# Side-chain edits in a minibinder against SirA

A helical tyrosine stood out on the modelled binding surface of SirA, a sporulation inhibitor of replication from Bacillaceae, where a 94-residue minibinder gathered methionine and leucine side chains around its ring. All structures and outcomes described here were computed, and none was tested experimentally.

Target sequence: MPNYSIFLVNSEFANHYYYRSDILYRFLRKFDVYPVDSIHYKQSRYVTSEIPVREVMDYLARCHTGENAFEKKGNSLRIEGQSDVAELLIDGTCIYGSSSSFSGAEKLLFQYFRRFNSRFFIIEYDSDNYGWISPIGKRHKDLNTRLLYSLL

Starting binder: MSSDEERERRSAEKLAKILSAASSGESKLSDEEIVDRMLESGLSSLAIARLVKEAFPPSRARRLLDEMARILSKAFDGGELGREFKRKVEEVFR

That tyrosine was SirA Y46. Each variant was compared with the baseline, the best design up to that point. Edited positions always belong to the binder.

## M1→F and D77→G

Carrying M1→F and D77→G, the binder formed a weaker predicted interaction than the baseline. The new N-terminal ring packed against SirA Y59 and F116, where methionine had found no steady partner, but glycine gave up the light contact of loop residue D77 with SirA Y17 and F27. Glycine may also have loosened that loop.

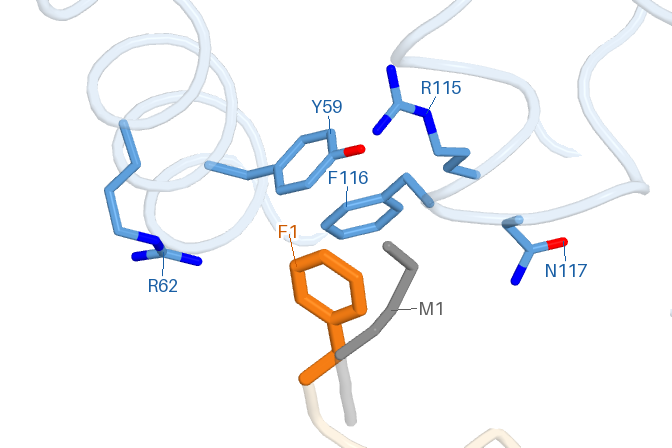
M1→F near SirA Y59 and F116, with the old side chain gray, the new one orange and target residues blue. These views use one predicted model apiece and draw its polar contacts as dashes; a bond that most other predictions lack is treated as absent in the text.

## S45→R and F76→E

S45→R with F76→E was predicted to reduce affinity sharply, and no reliable binding mode emerged. S45, in helix 3, had hydrogen-bonded to SirA E12, while loop residue F76 had lain against SirA R26, F27 and H40. Arginine may have been too bulky, or glutamate too polar for an aromatic patch.

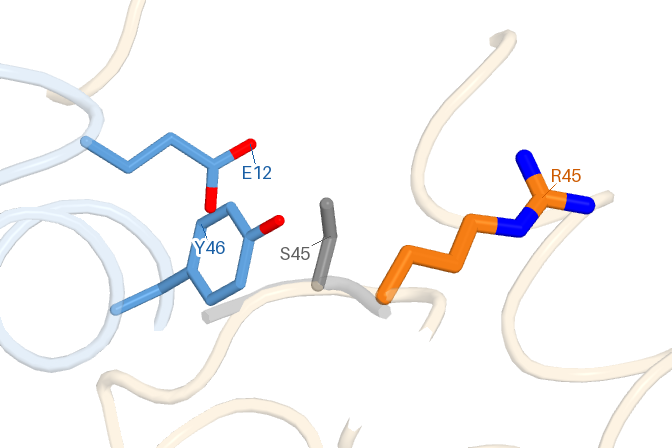
S45→R overlaid on the baseline pose, with SirA E12 and Y46.

## S45→Q and I48→T

Predicted binding fell steeply with S45→Q and I48→T, and the binder's placement became uncertain. I48, also in helix 3, had only grazed SirA Y46. Both longer replacements for S45 had now fared badly, suggesting limited room beside SirA E12, although neither was tested alone.

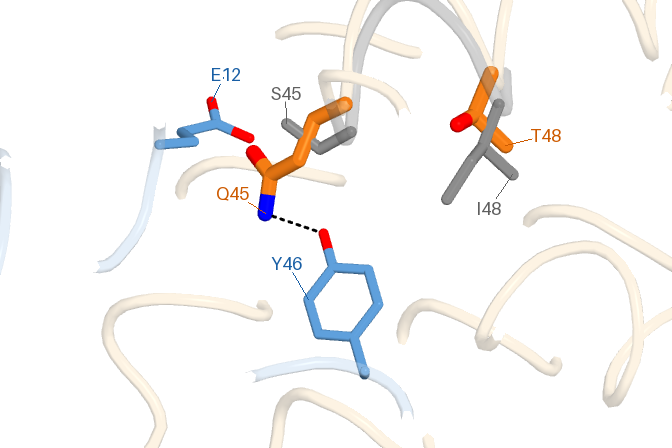
S45→Q and I48→T with SirA E12 and Y46.

## S2→M and D4→E

With S2→M and D4→E, the modelled interaction roughly matched the baseline, which was retained. In helix 1, glutamate preserved aspartate's hydrogen bond to SirA N117 and salt bridge to R119, so either acid appeared to serve. M2 added a backbone hydrogen bond to SirA E55, while binder R7 stopped packing against SirA P52.

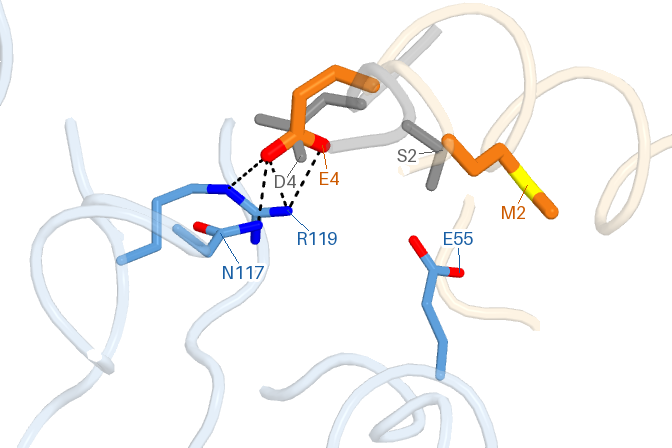
D4→E and S2→M with SirA E55, N117 and R119.

## E40→Q and K88→L

E40→Q with K88→L was computed to be strongly affinity-reducing. Glutamine in helix 2 lay against SirA R45 as glutamate had, and leucine in helix 5 lost only lysine's marginal contact with SirA E12. Binder S45 even gained a hydrogen bond to SirA Y46. These contacts did not explain the decline.

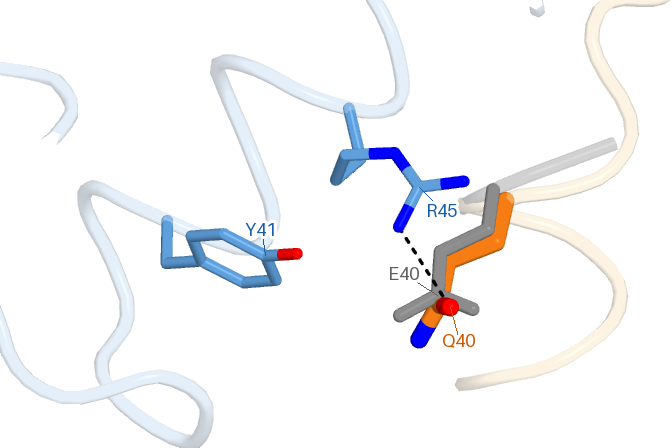
E40→Q with SirA Y41 and R45.

## G42→Q and M68→W

Expected binding dropped greatly given G42→Q and M68→W, leaving no credible pose. Loop residue G42 had made a backbone hydrogen bond to SirA N10, and M68 in helix 4 had packed against SirA Y46. Either enlargement could have crowded a close fit.

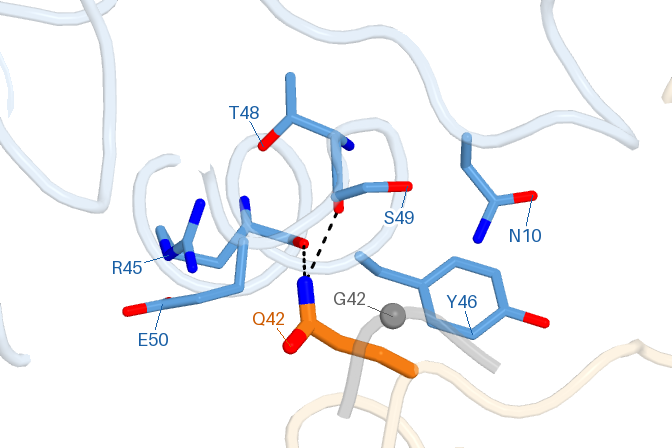
G42→Q with SirA N10, R45 and Y46.

## L72→W and K74→M

The binder bearing L72→W and K74→M had a far weaker predicted interaction and could not be placed confidently. L72 in helix 4 had contacted SirA Y46, while loop residue K74 had rested on SirA I39 and hydrogen-bonded through its backbone to SirA Q43. Tryptophan was plausibly too large, though the lost lysine could also have mattered.

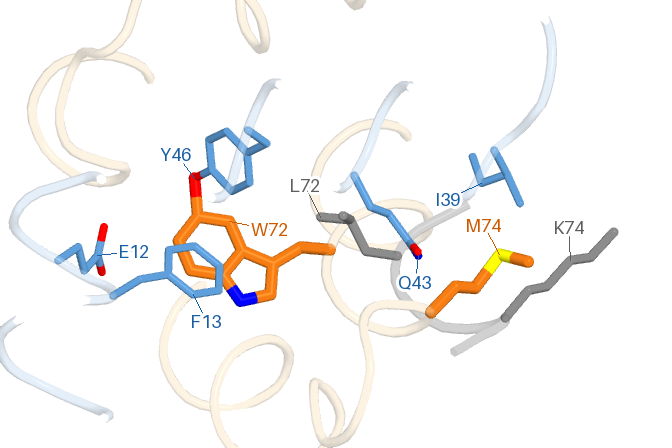
L72→W and K74→M with SirA I39, Q43 and Y46.

## K14→R and E84→R

K14→R with E84→R was predicted to enhance affinity, and this variant became the baseline. Neither original residue had held a steady contact. R14 in helix 1 now formed a salt bridge with SirA E50, and R84 in helix 5 packed against and ion-paired with SirA E12. Both long cations thus reached acidic partners, probably explaining the gain. Binder S45, D77 and L81 also acquired contacts with SirA Y46, I23 and Q43, respectively.

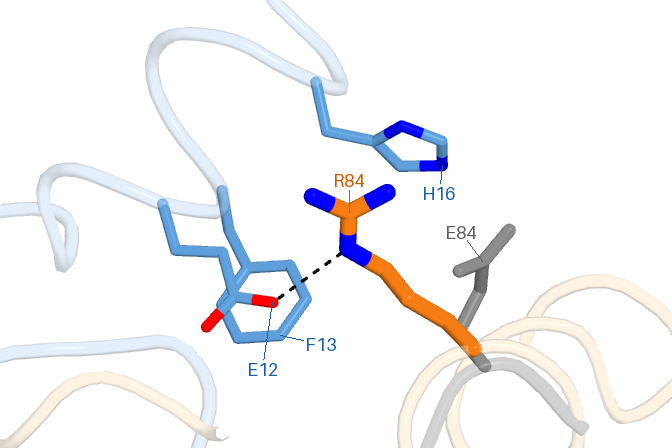
E84→R with SirA E12, F13 and H16.

## D4→V and I71→Y

Modelled binding declined with D4→V and I71→Y. Valine touched SirA L8 but could not reproduce aspartate's bonds to SirA N117 and R119. In helix 4, tyrosine kept isoleucine's contacts with SirA I39 and Q43 but lost K42. Binder E8 took up a salt bridge to SirA R119, while binder R10 lost its own to SirA E55.

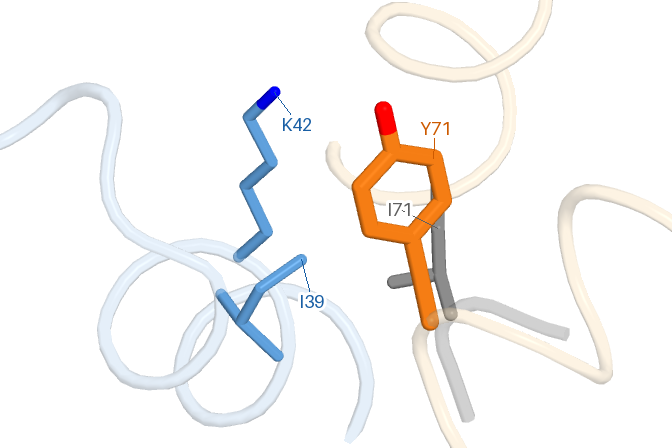
I71→Y with SirA I39 and K42.

## G42→A and F76→M

Carrying G42→A and F76→M, the binder was predicted to interact much more weakly, with no dependable pose. Even a methyl group might have disturbed the loop that bonded to SirA N10. Methionine, meanwhile, removed the ring that in this baseline lay against SirA Y17, I23 and F27.

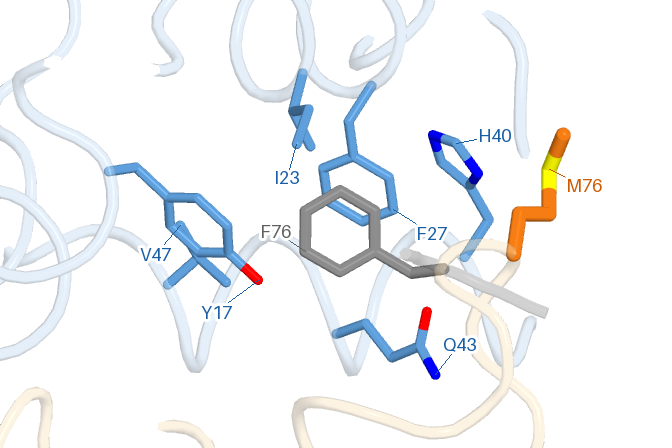
F76→M overlaid on the baseline pose, with SirA Y17, I23 and F27.

## F76→I and F85→I

The computed effect of F76→I and F85→I was a large loss of affinity, again without a settled binding mode. Branched isoleucine may have fitted the aromatic patch poorly. F85 in helix 5 had scarcely reached SirA Y46, but could have supported the binder's own fold.

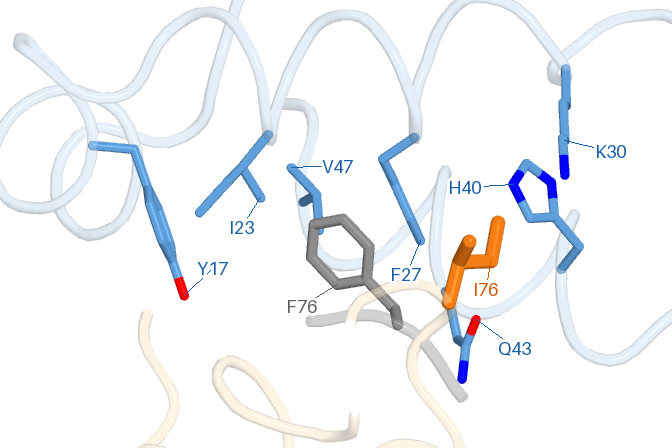
F76→I with SirA Y17, I23 and F27.

## F76→L and L81→K

Predicted binding fell sharply given F76→L and L81→K, and the pose was unresolved. L81 in helix 5 had nestled among SirA F13, Q43, Y46 and V47, a largely nonpolar setting likely to disfavor a charge. Every F76 replacement had fared poorly, consistent with a need for its ring, though each had a partner edit.

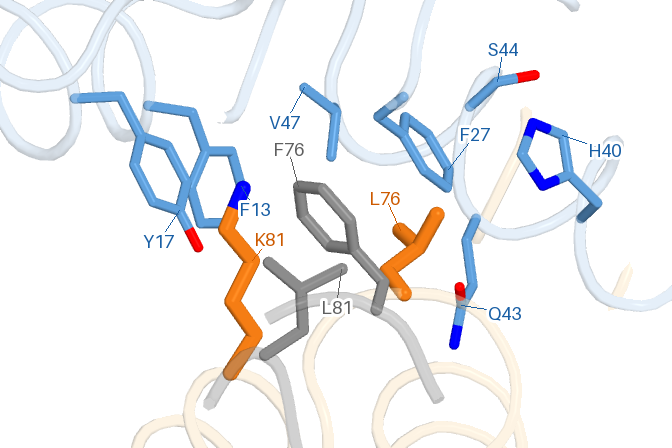
L81→K and F76→L overlaid on the baseline pose, with SirA F13, Y17, F27 and V47.

## R7→K and I71→L

With R7→K and I71→L, the modelled interaction was weaker than the baseline's. Lysine in helix 1 kept the salt bridge to SirA E55 but not arginine's packing on SirA P52. Leucine, like tyrosine earlier, lost SirA K42, suggesting that isoleucine's shape mattered. Binder D4, R10 and L43 also lost polar bonds.

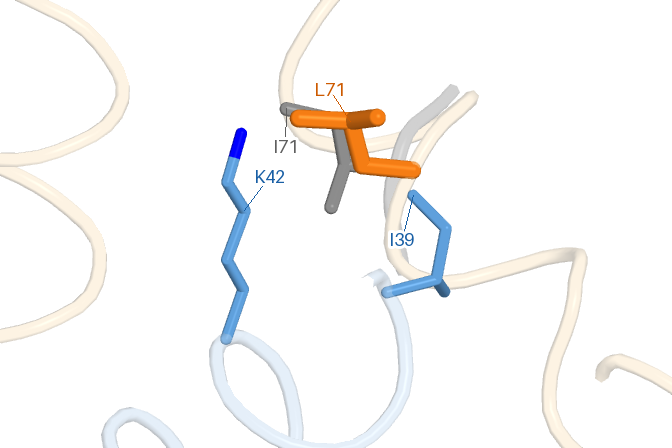
I71→L with SirA I39 and K42.

## E40→A and A75→D

E40→A with A75→D was predicted to be affinity-enhancing and was carried forward as the baseline. Alanine still packed against SirA R45, so that contact needed no acid. At loop position 75, previously without a steady partner, aspartate hydrogen-bonded to SirA H40. Binder R84 also traded its packing on SirA E12 for packing and hydrogen bonding with SirA H16. The added histidine bonds may have underlain the gain.

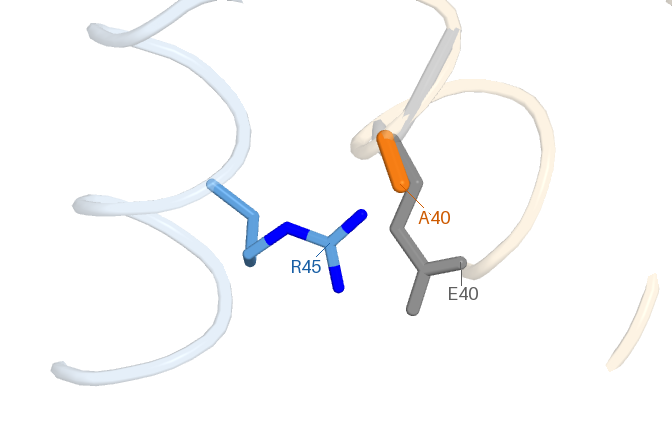
E40→A with SirA R45.

## D36→Y and A40→Y

Expected binding dropped markedly with D36→Y and A40→Y, and the binder adopted a different pose. These helix 2 positions had supplied a salt bridge to SirA K42 and packing on R45. Instead, binder Y36 met SirA S103 and E106, and binder Y40 met a patch including SirA F102, F110 and I122. The rings probably suited the original basic surface poorly.

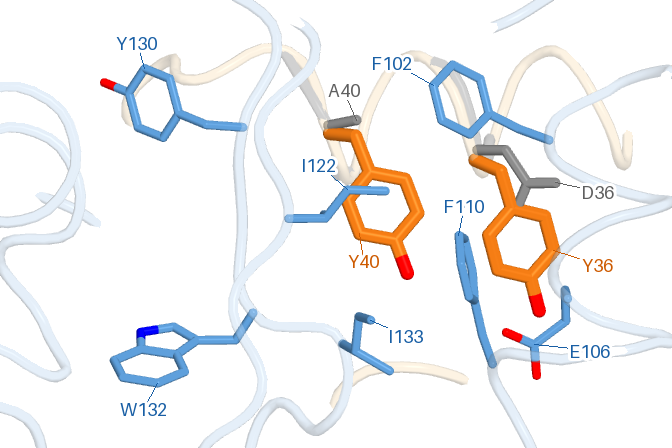
A40→Y and D36→Y near SirA F102, E106 and F110, with the baseline binder overlaid on the variant's pose.

## E32→D and L81→E

Carrying E32→D and L81→E, the binder made a weaker predicted interaction. The shorter acid in helix 2 no longer reached SirA K42. E81 kept SirA F13 and hydrogen-bonded to SirA Y17, but gave up leucine's packing on SirA Q43, Y46 and V47. As with lysine, a charge seemed ill suited here.

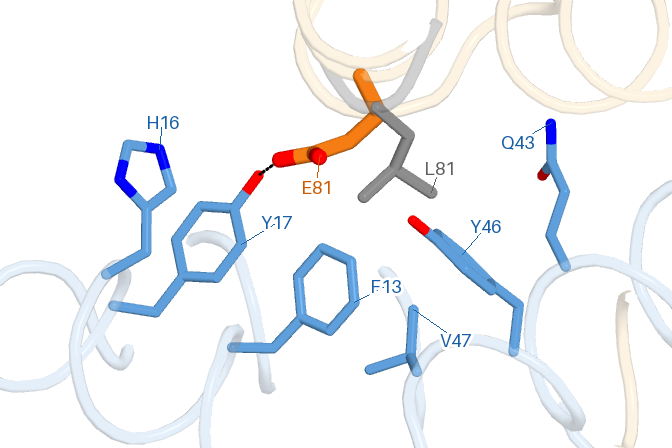
L81→E with SirA F13, Y17, Y46 and V47.

## D4→G and L72→F

D4→G with L72→F was computed to reduce affinity. Glycine abandoned the bonds to SirA N117 and R119. Phenylalanine retained SirA Y46 and added Q43, but binder A40, K74 and L81 lost packing on SirA R45, I39 and Q43, respectively, perhaps because the larger ring displaced its neighbors.

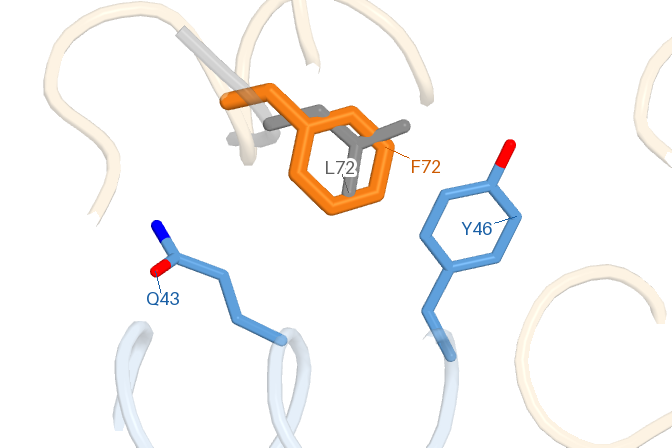
L72→F with SirA Q43 and Y46.

## The final design and the preferences of SirA

The best design combined K14→R, E40→A, A75→D and E84→R. Its predicted binding far exceeded that of the starting binder, and its interface was modelled confidently, although the salt bridge from binder R14 was no longer evident.

Final binder: MSSDEERERRSAERLAKILSAASSGESKLSDEEIVDRMLASGLSSLAIARLVKEAFPPSRARRLLDEMARILSKDFDGGELGRRFKRKVEEVFR

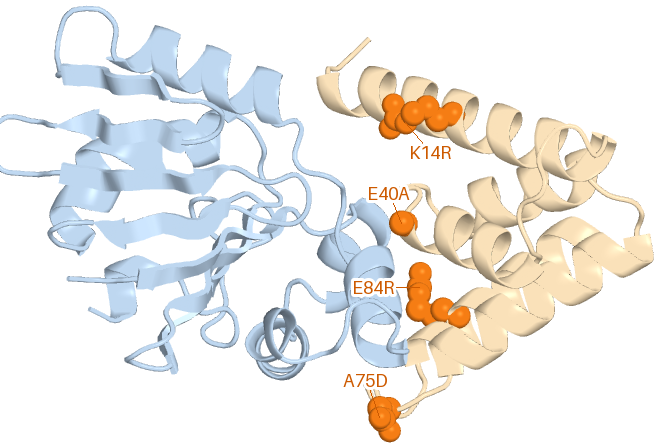
The final complex, with SirA pale blue, the binder pale orange and side chains differing from the start as orange spheres.

Because edits came in pairs, individual preferences remained inferences. The predictions favored flexible or branched nonpolar side chains around SirA Y46 (binder L39, M68, L72 and L81), isoleucine at binder position 71, and phenylalanine at 76 against SirA Y17, I23 and F27. Small residues suited binder positions 42 and 45, beside SirA N10 and E12, and alanine sufficed at 40.

Around this core, the predictions favored complementary polar groups: binder acids at 4 for SirA R119, at 32 and 36 for K42 and at 75 for H40, and binder arginines at 7 and 10 for SirA E55 and at 84 for E12 and H16. They disfavored enlarging binder residues 42 or 45, adding aromatic bulk at 36, 40, 68, 71 or 72, replacing F76, placing a charge at 81, and removing the acid at 4.